# A helical minibinder against a beta-barrel assembly-enhancing protease

The target, a Flavobacteriales beta-barrel assembly-enhancing protease or one domain of it: MKKHLLILTLAATSLQFFSAQDKKMAEECMQKADYKCAEEQYTKLADKEQIQKYQSEYFNNLGTAQRRLGKIPASFKSYESALKSNPLSAAVYANLGSLHNQKGNKTKALDYLNKGLQIDEENIEMYLTRSKVYENLGKKDLAEKDLNQILSFAPDNIFARTGLANLKKRNGDLEGSLKDYNQLLSEKPESLLYNGRADVYLKLKKHKEALADVNKAISIDPKFSTSYVTKAMILFDTAKDKEACASLDKAVATGYEKGALTDQYAKCVKK

The 77-residue starting binder: MKKSKKKKIKKEIKEVKKEIKKAKEILYKKFIRFFDSDDDDDDDDDNDDFESFMNAFDTLRMLKKRLEELEKELAKE

Predicted complex (target, then binder):
């Protein structure tokens, strides 16, 4: 009996070590955004895995890699396999919710996010996602409720506090949004918060204040590419188009996706 | 635990903390684009912003998990 148990224990330990090395390789592919590698590795891991909890994780990561590769039908199939392997995986519900939102299926997105949040009641990512889905559906009170829910268990969460300030801005409560940013900045003089307040000032047509804040954001973090887009918008709004276009170039040079600026660069055409 | 193994773990912790700082800034950039995106168009531009935000969130989550494992390993000494 002890000799048979030792033999089984040694075999299980060897298999567990081999699986751990394969898992590490797959995780490194994902971290490097090498999604073709990640797809190959997670396919192999899911095929070999006997434990449903771990198999669900591998199918879930496979679905994400396939999604990043643009293989949307395969991504759905992999996420659904992940859910079959573990029906209580909040991560799988989150990914199905986000994929349905990506495809415009907002009712299904909400259904999956609701289930995921029943399982993982403190999942910040899912609350942020559901808040955005609610806002896009015009359900602004529910969007705000989700952001406040994050703050109930993570009161210093910068995404939730910034999201509330931004939600007020988009809903036309510019003074409430300004008040929120003033409070945020009194606690944390962060580049992202100065940039956010600059955008509120821009919407208030307070261009001097907007420019001062965006220049402060750039001073704190010269590689924060979004700040150069905000500056460009302020400069366009004050008819300084040449300077605005130079700021757009700086945004791209510091990592902002140029394809996302097509409308802004259209204002840089001479005429 | 060998002295050389402990030194390697401390070095990796330092590198992971650097990557976490980078990932947090990337995440915030993607969050702003995602949260400000306009969903009243019929095209898929909003989907690209959301996917970019999710990818950045996943990267940060994986780096934090890796840091936790390294810190647990160091504490075993």

The site is mostly helical. Target L128, F159 and L192 offer hydrophobic surface to the binder's helix 1, while target R67, R68, Q102 and E125 meet helix 2. The acidic loop between the binder's helices passes target K132 and N136.

All structures and outcomes here are computed, and none rests on a binding measurement. Each candidate is made from, and compared with, the best design so far, called the incumbent. Substitutions always refer to the binder.

## The hydrophobic patch and the arginine pair

The first candidate, F31L, replaces a helix 1 ring lying against target L128 and F159. It is expected to enhance affinity and becomes the incumbent. Leucine keeps F159 and reaches target T162 and L192, while binder F35 picks up L128 and F159, so the gain may come from shared repacking.

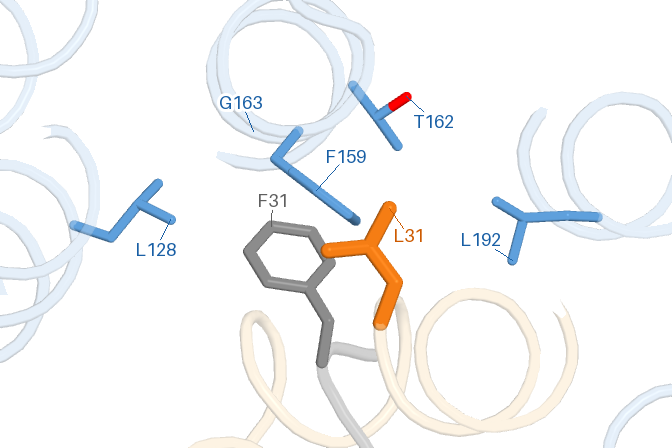
F31L near target L128, F159, T162 and L192, with the old side chain gray, the new one orange and target residues blue. Only one of the repeated predictions is pictured each time, with dashes for its possible hydrogen bonds; a bond that most other predictions lack is treated as absent in the text.

Y28F+M62Q alters a helix 1 tyrosine resting on target I158 and F159 and a helix 2 methionine touching target M30. The modelled interface deteriorates. F28 leaves F159 for target E190, L192 and L193, and Q62 finds no steady partner. Binder F35 and F53 also lose F159, suggesting that poorer coverage of this ring is costly.

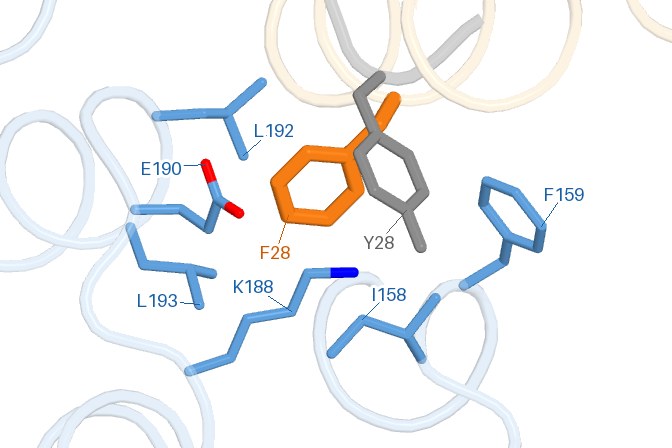
Y28F near target I158, F159, L192 and L193.

In L31Y+T59D, the leucine contacts target F159, T162 and L192, while the helix 2 threonine has no regular partner. The pair is predicted to boost binding and is carried forward. In a shifted pose, Y31 packs against target L128, F159 and G163 and hydrogen-bonds to the F159 backbone. D59 forms a salt bridge with target R68, and binder Y28 gains a hydrogen bond to target T162. Either substitution could be responsible.

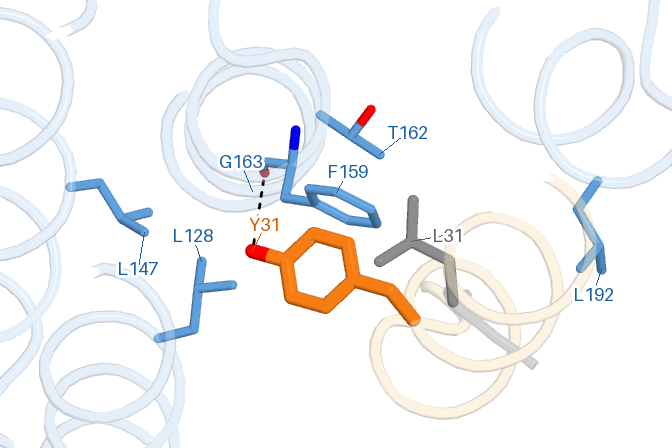
L31Y near target L128, F159 and G163.

I32D+R61L changes a helix 1 isoleucine touching target L192 and a helix 2 arginine paired with target E125. Together they are expected to reduce affinity sharply. No reliable binding arrangement emerges, plausibly because a charge lands beside hydrophobic surface just as a salt bridge disappears.

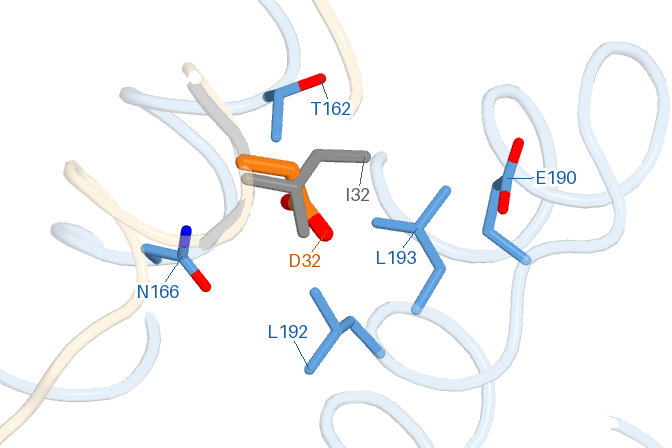
I32D, overlaid on the earlier pose, near target T162, L192 and L193.

N55K replaces a helix 2 asparagine that hydrogen-bonds to target R67 and R68. This substitution alone is predicted to diminish binding greatly, leaving the binder's placement uncertain. Lysine probably brings repulsion to a spot where a short, neutral amide can accept hydrogen bonds from the arginines.

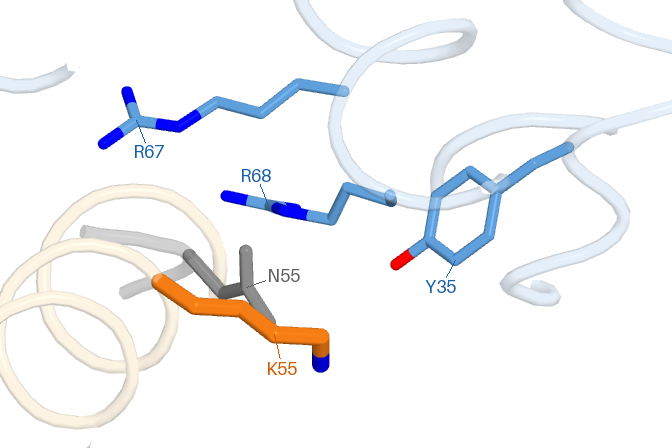
N55K near target Y35, R67 and R68.

## The loop and its flanking helices

S37D+M62Q changes a loop serine grazing target R170 and the methionine, now against target M30 and Q31. Expected affinity is essentially unchanged, and the incumbent stays. D37 remains marginal to R170, forming no salt bridge, and Q62 retains M30.

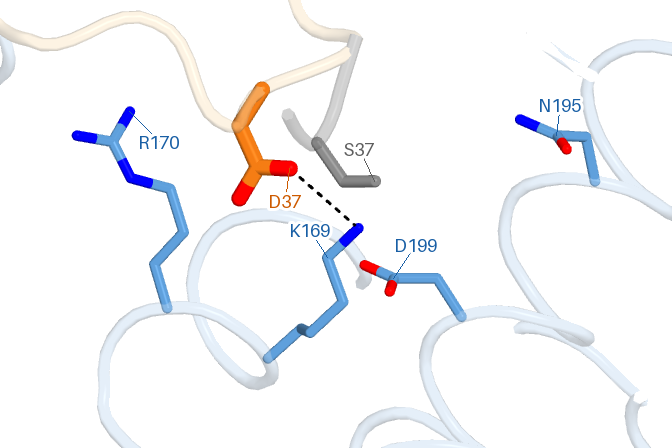
S37D near target K169 and R170.

D46Q affects a loop aspartate that only brushes target N136. The modelled interface holds level. Glutamine makes equally little contact, so this charge seems dispensable.

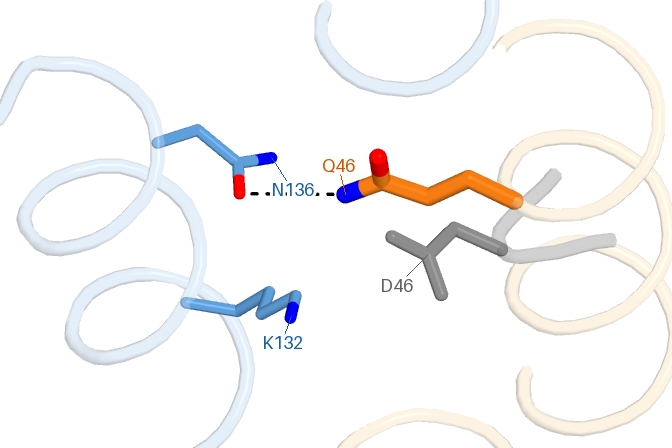
D46Q near target K132 and N136.

N47P+M54Q+N55P+D59K runs along helix 2. N47 hydrogen-bonds to the backbone of target Q102, M54 rests on target R67 and S98, N55 engages both arginines, and D59 pairs with R68. The modelled interface deteriorates severely, and no convincing complex remains. Prolines can disrupt a helix and K59 could repel R68, but their effects cannot be separated.

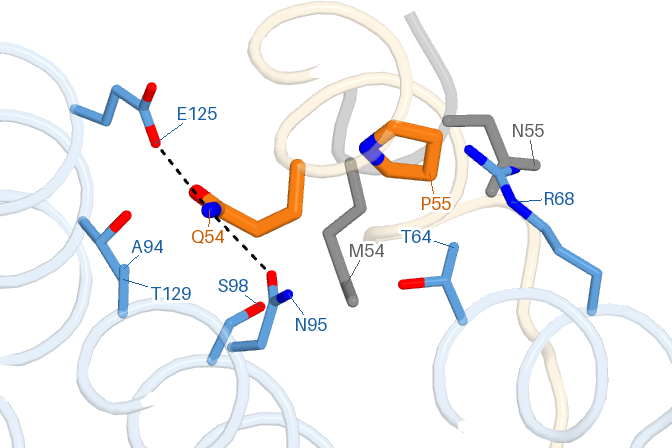
M54Q and N55P near target R68, N95, S98 and E125.

N47Y+D59E revisits the asparagine bonded to target Q102 and the aspartate paired with target R68. It is expected to reduce affinity. Y47 touches Q102 without the hydrogen bond, and E59, despite keeping the charge, scarcely reaches R68. Side-chain geometry may matter at either position.

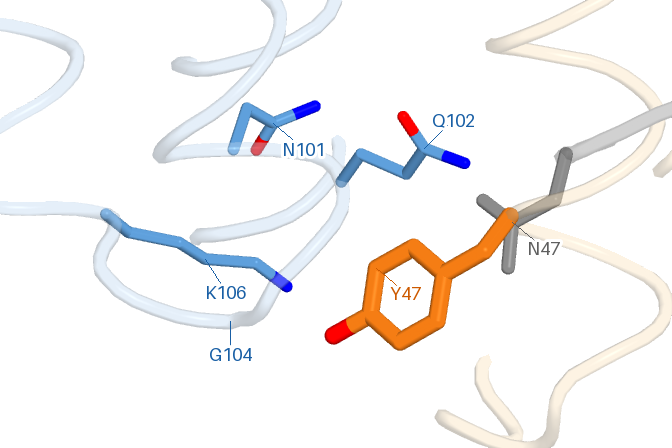
N47Y near target N101, Q102 and K106.

D39P replaces a loop aspartate with no steady partner in this incumbent. Predicted binding stays about the same, and the substitution is not adopted. Proline settles against target N136 and the backbone of binder F35 bonds to target R170, without evident benefit.

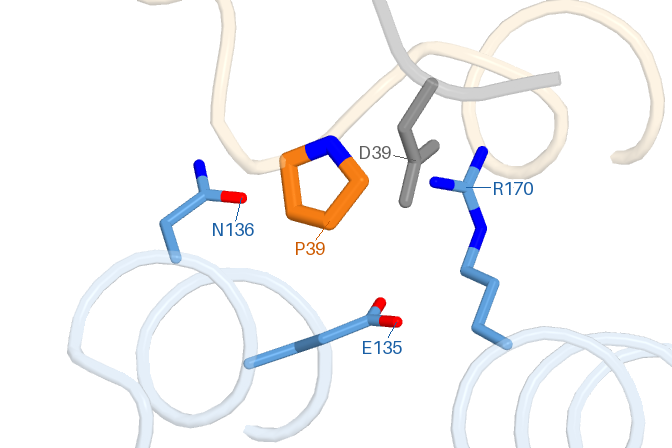
D39P near target E135, N136 and R170, with the old binder overlaid on the new pose.

F35I+S37I changes a ring near the end of helix 1, packed against target K132, G163 and N166, and the serine skirting target R170. The modelled interface improves, giving a new incumbent. I35 makes backbone hydrogen bonds to K132 and N166, and I37 to K132 and R170. The isoleucines may help indirectly, by seating the main chain against these polar residues.

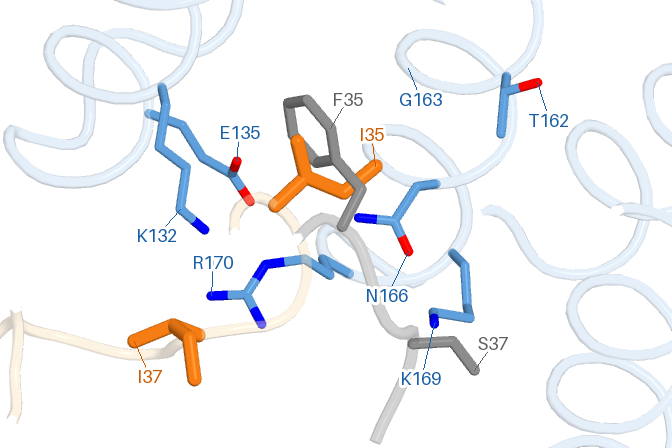
F35I and S37I near target K132, N166 and R170.

## The two helical faces and their edges

L27Q+N47L+M62L+R66K alters a helix 1 leucine on target F159, the asparagine bonded to target Q102, and helix 2 residues grazing target M30 and Q31. The combination is predicted to diminish binding. Q27 still meets F159, L62 packs on M30, and K66 stays peripheral. L47 cannot keep the hydrogen bond, a possible cause alongside the more polar covering of F159.

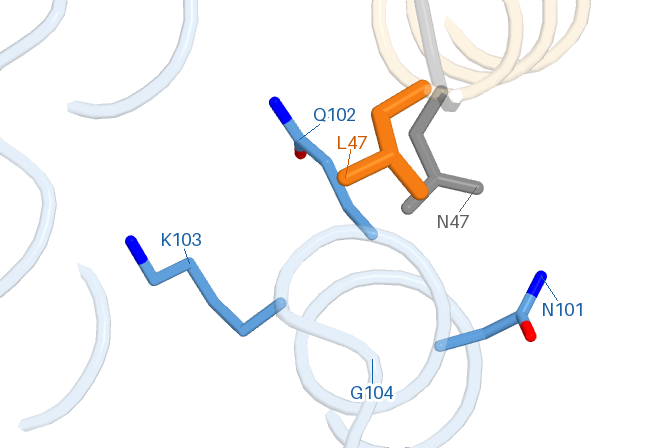
N47L near target N101, Q102 and K103.

L27Y+E51R changes the same leucine on target F159 and a helix 2 glutamate hydrogen-bonded to target Q102. Expected affinity hardly moves, so the incumbent stands. Both replacements keep their neighbors, although that hydrogen bond and the bridge from binder R61 to target E125 disappear. Neither bond appears indispensable here.

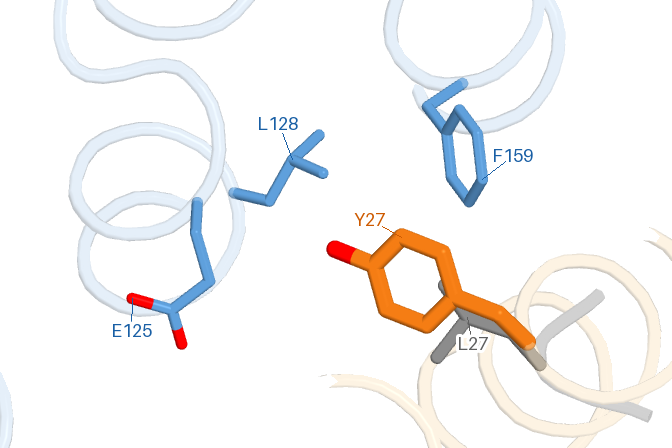
L27Y near target L128 and F159.

Next comes D39P+E51K+M54K+M62Q. D39 now engages target K106 and N136, E51 bonds to target Q102, M54 touches target R67, S98 and Q102, and M62 brushes target M30. This candidate is expected to enhance affinity and takes over as incumbent. K54 retains R67 and S98 while adding a hydrogen bond to target N95 and a salt bridge to target E125. P39 lies against target E135, N136 and R170, K51 touches Q102, and Q62 is marginal. Lysine's long stem and charged tip make K54 a plausible contributor, especially as D39P and M62Q brought no predicted gain earlier, but no candidate isolates it.

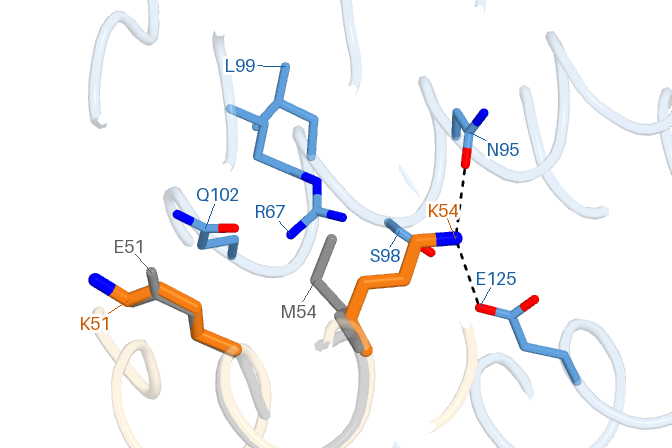
M54K and E51K near target R67, N95, S98, Q102 and E125.

In Y28H+F34H+I37M+R61I, the tyrosine covers target I158, F159, T162 and L193 and hydrogen-bonds to T162. F34 in helix 1 packs against target K132, the I37 backbone bonds to that lysine, and R61 pairs with target E125. Binding is predicted to diminish drastically, with no dependable docking arrangement. Smaller, more polar rings and the loss of the arginine may all contribute.

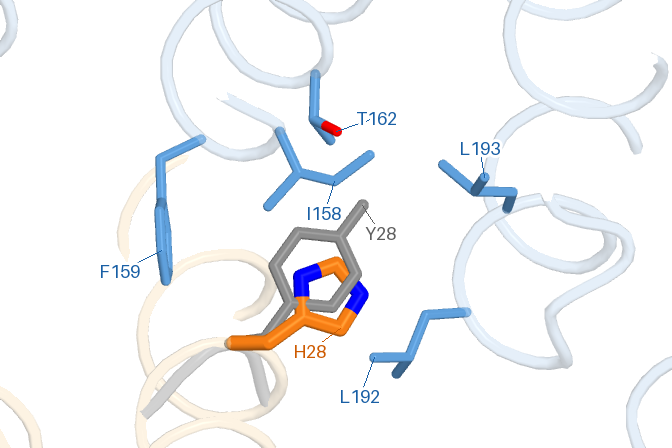
Y28H, overlaid on the earlier pose, near target I158, F159, T162 and L193.

R33T replaces a helix 1 arginine that currently has no lasting target contact. The modelled interface is no better or worse, and the incumbent remains. Threonine also finds no partner, and added backbone hydrogen bonds elsewhere make no evident difference.

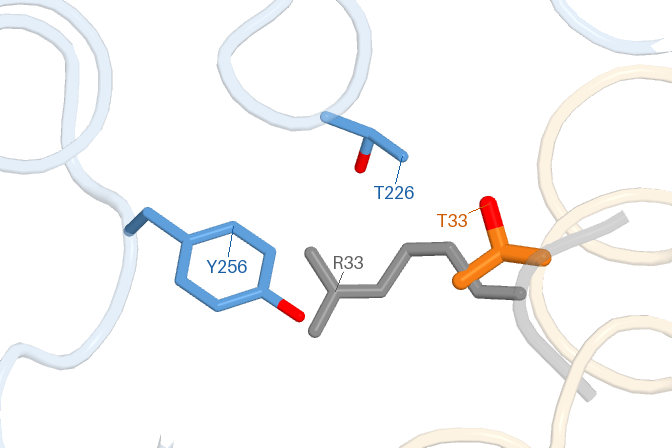
R33T near target T226 and Y256.

K18A+R66K changes a helix 1 lysine without a steady partner and an arginine touching target Q31. Predicted binding is much as before, and neither substitution is kept. A18 stays unengaged and K66 preserves the contact, while a new salt bridge from binder D46 to target K103 brings no clear gain.

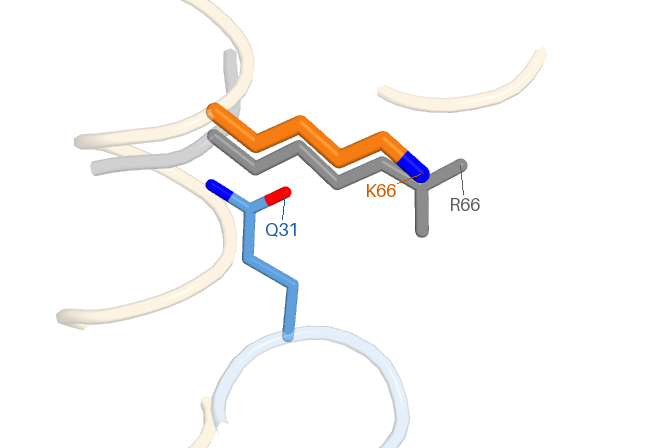
R66K near target Q31.

## The whole interface

The best design is the incumbent established by D39P+E51K+M54K+M62Q. It differs from the start by F31Y+F35I+S37I+D39P+E51K+M54K+T59D+M62Q and is expected to enhance affinity greatly, with a confidently modelled interface.

Its sequence: MKKSKKKKIKKEIKEVKKEIKKAKEILYKKYIRFIDIDPDDDDDDDNDDFKSFKNAFDDLRQLKKRLEELEKELAKE

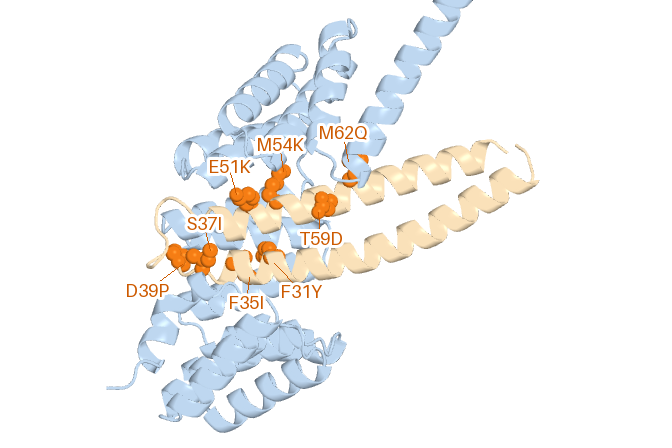
The final complex, with the target pale blue, the binder pale orange and side chains that differ from the start as orange spheres.

On helix 1, the predictions favor hydrophobic coverage of target F159 and its neighbors. Tyrosines at binder positions 28 and 31 combine that packing with hydrogen bonds, and position 27 accepts leucine or tyrosine. Near the loop, the favored design has isoleucines at 35 and 37, with the main chain bonded to target K132, N166 and R170.

On helix 2, the predictions favor matching local polarity: binder N55 and D59 toward the target's arginine pair, K54 and R61 toward target E125, and N47 beside target Q102. Binder positions 18, 33, 46 and 66 tolerate the replacements tried.

The clearest thing to avoid is lysine at 55. Combined substitutions also suggest caution with prolines in helix 2, lysine or glutamate at 59, aspartate at 32, histidines at 28 and 34, and hydrophobic replacements at 47 or 61, although their individual costs remain unresolved.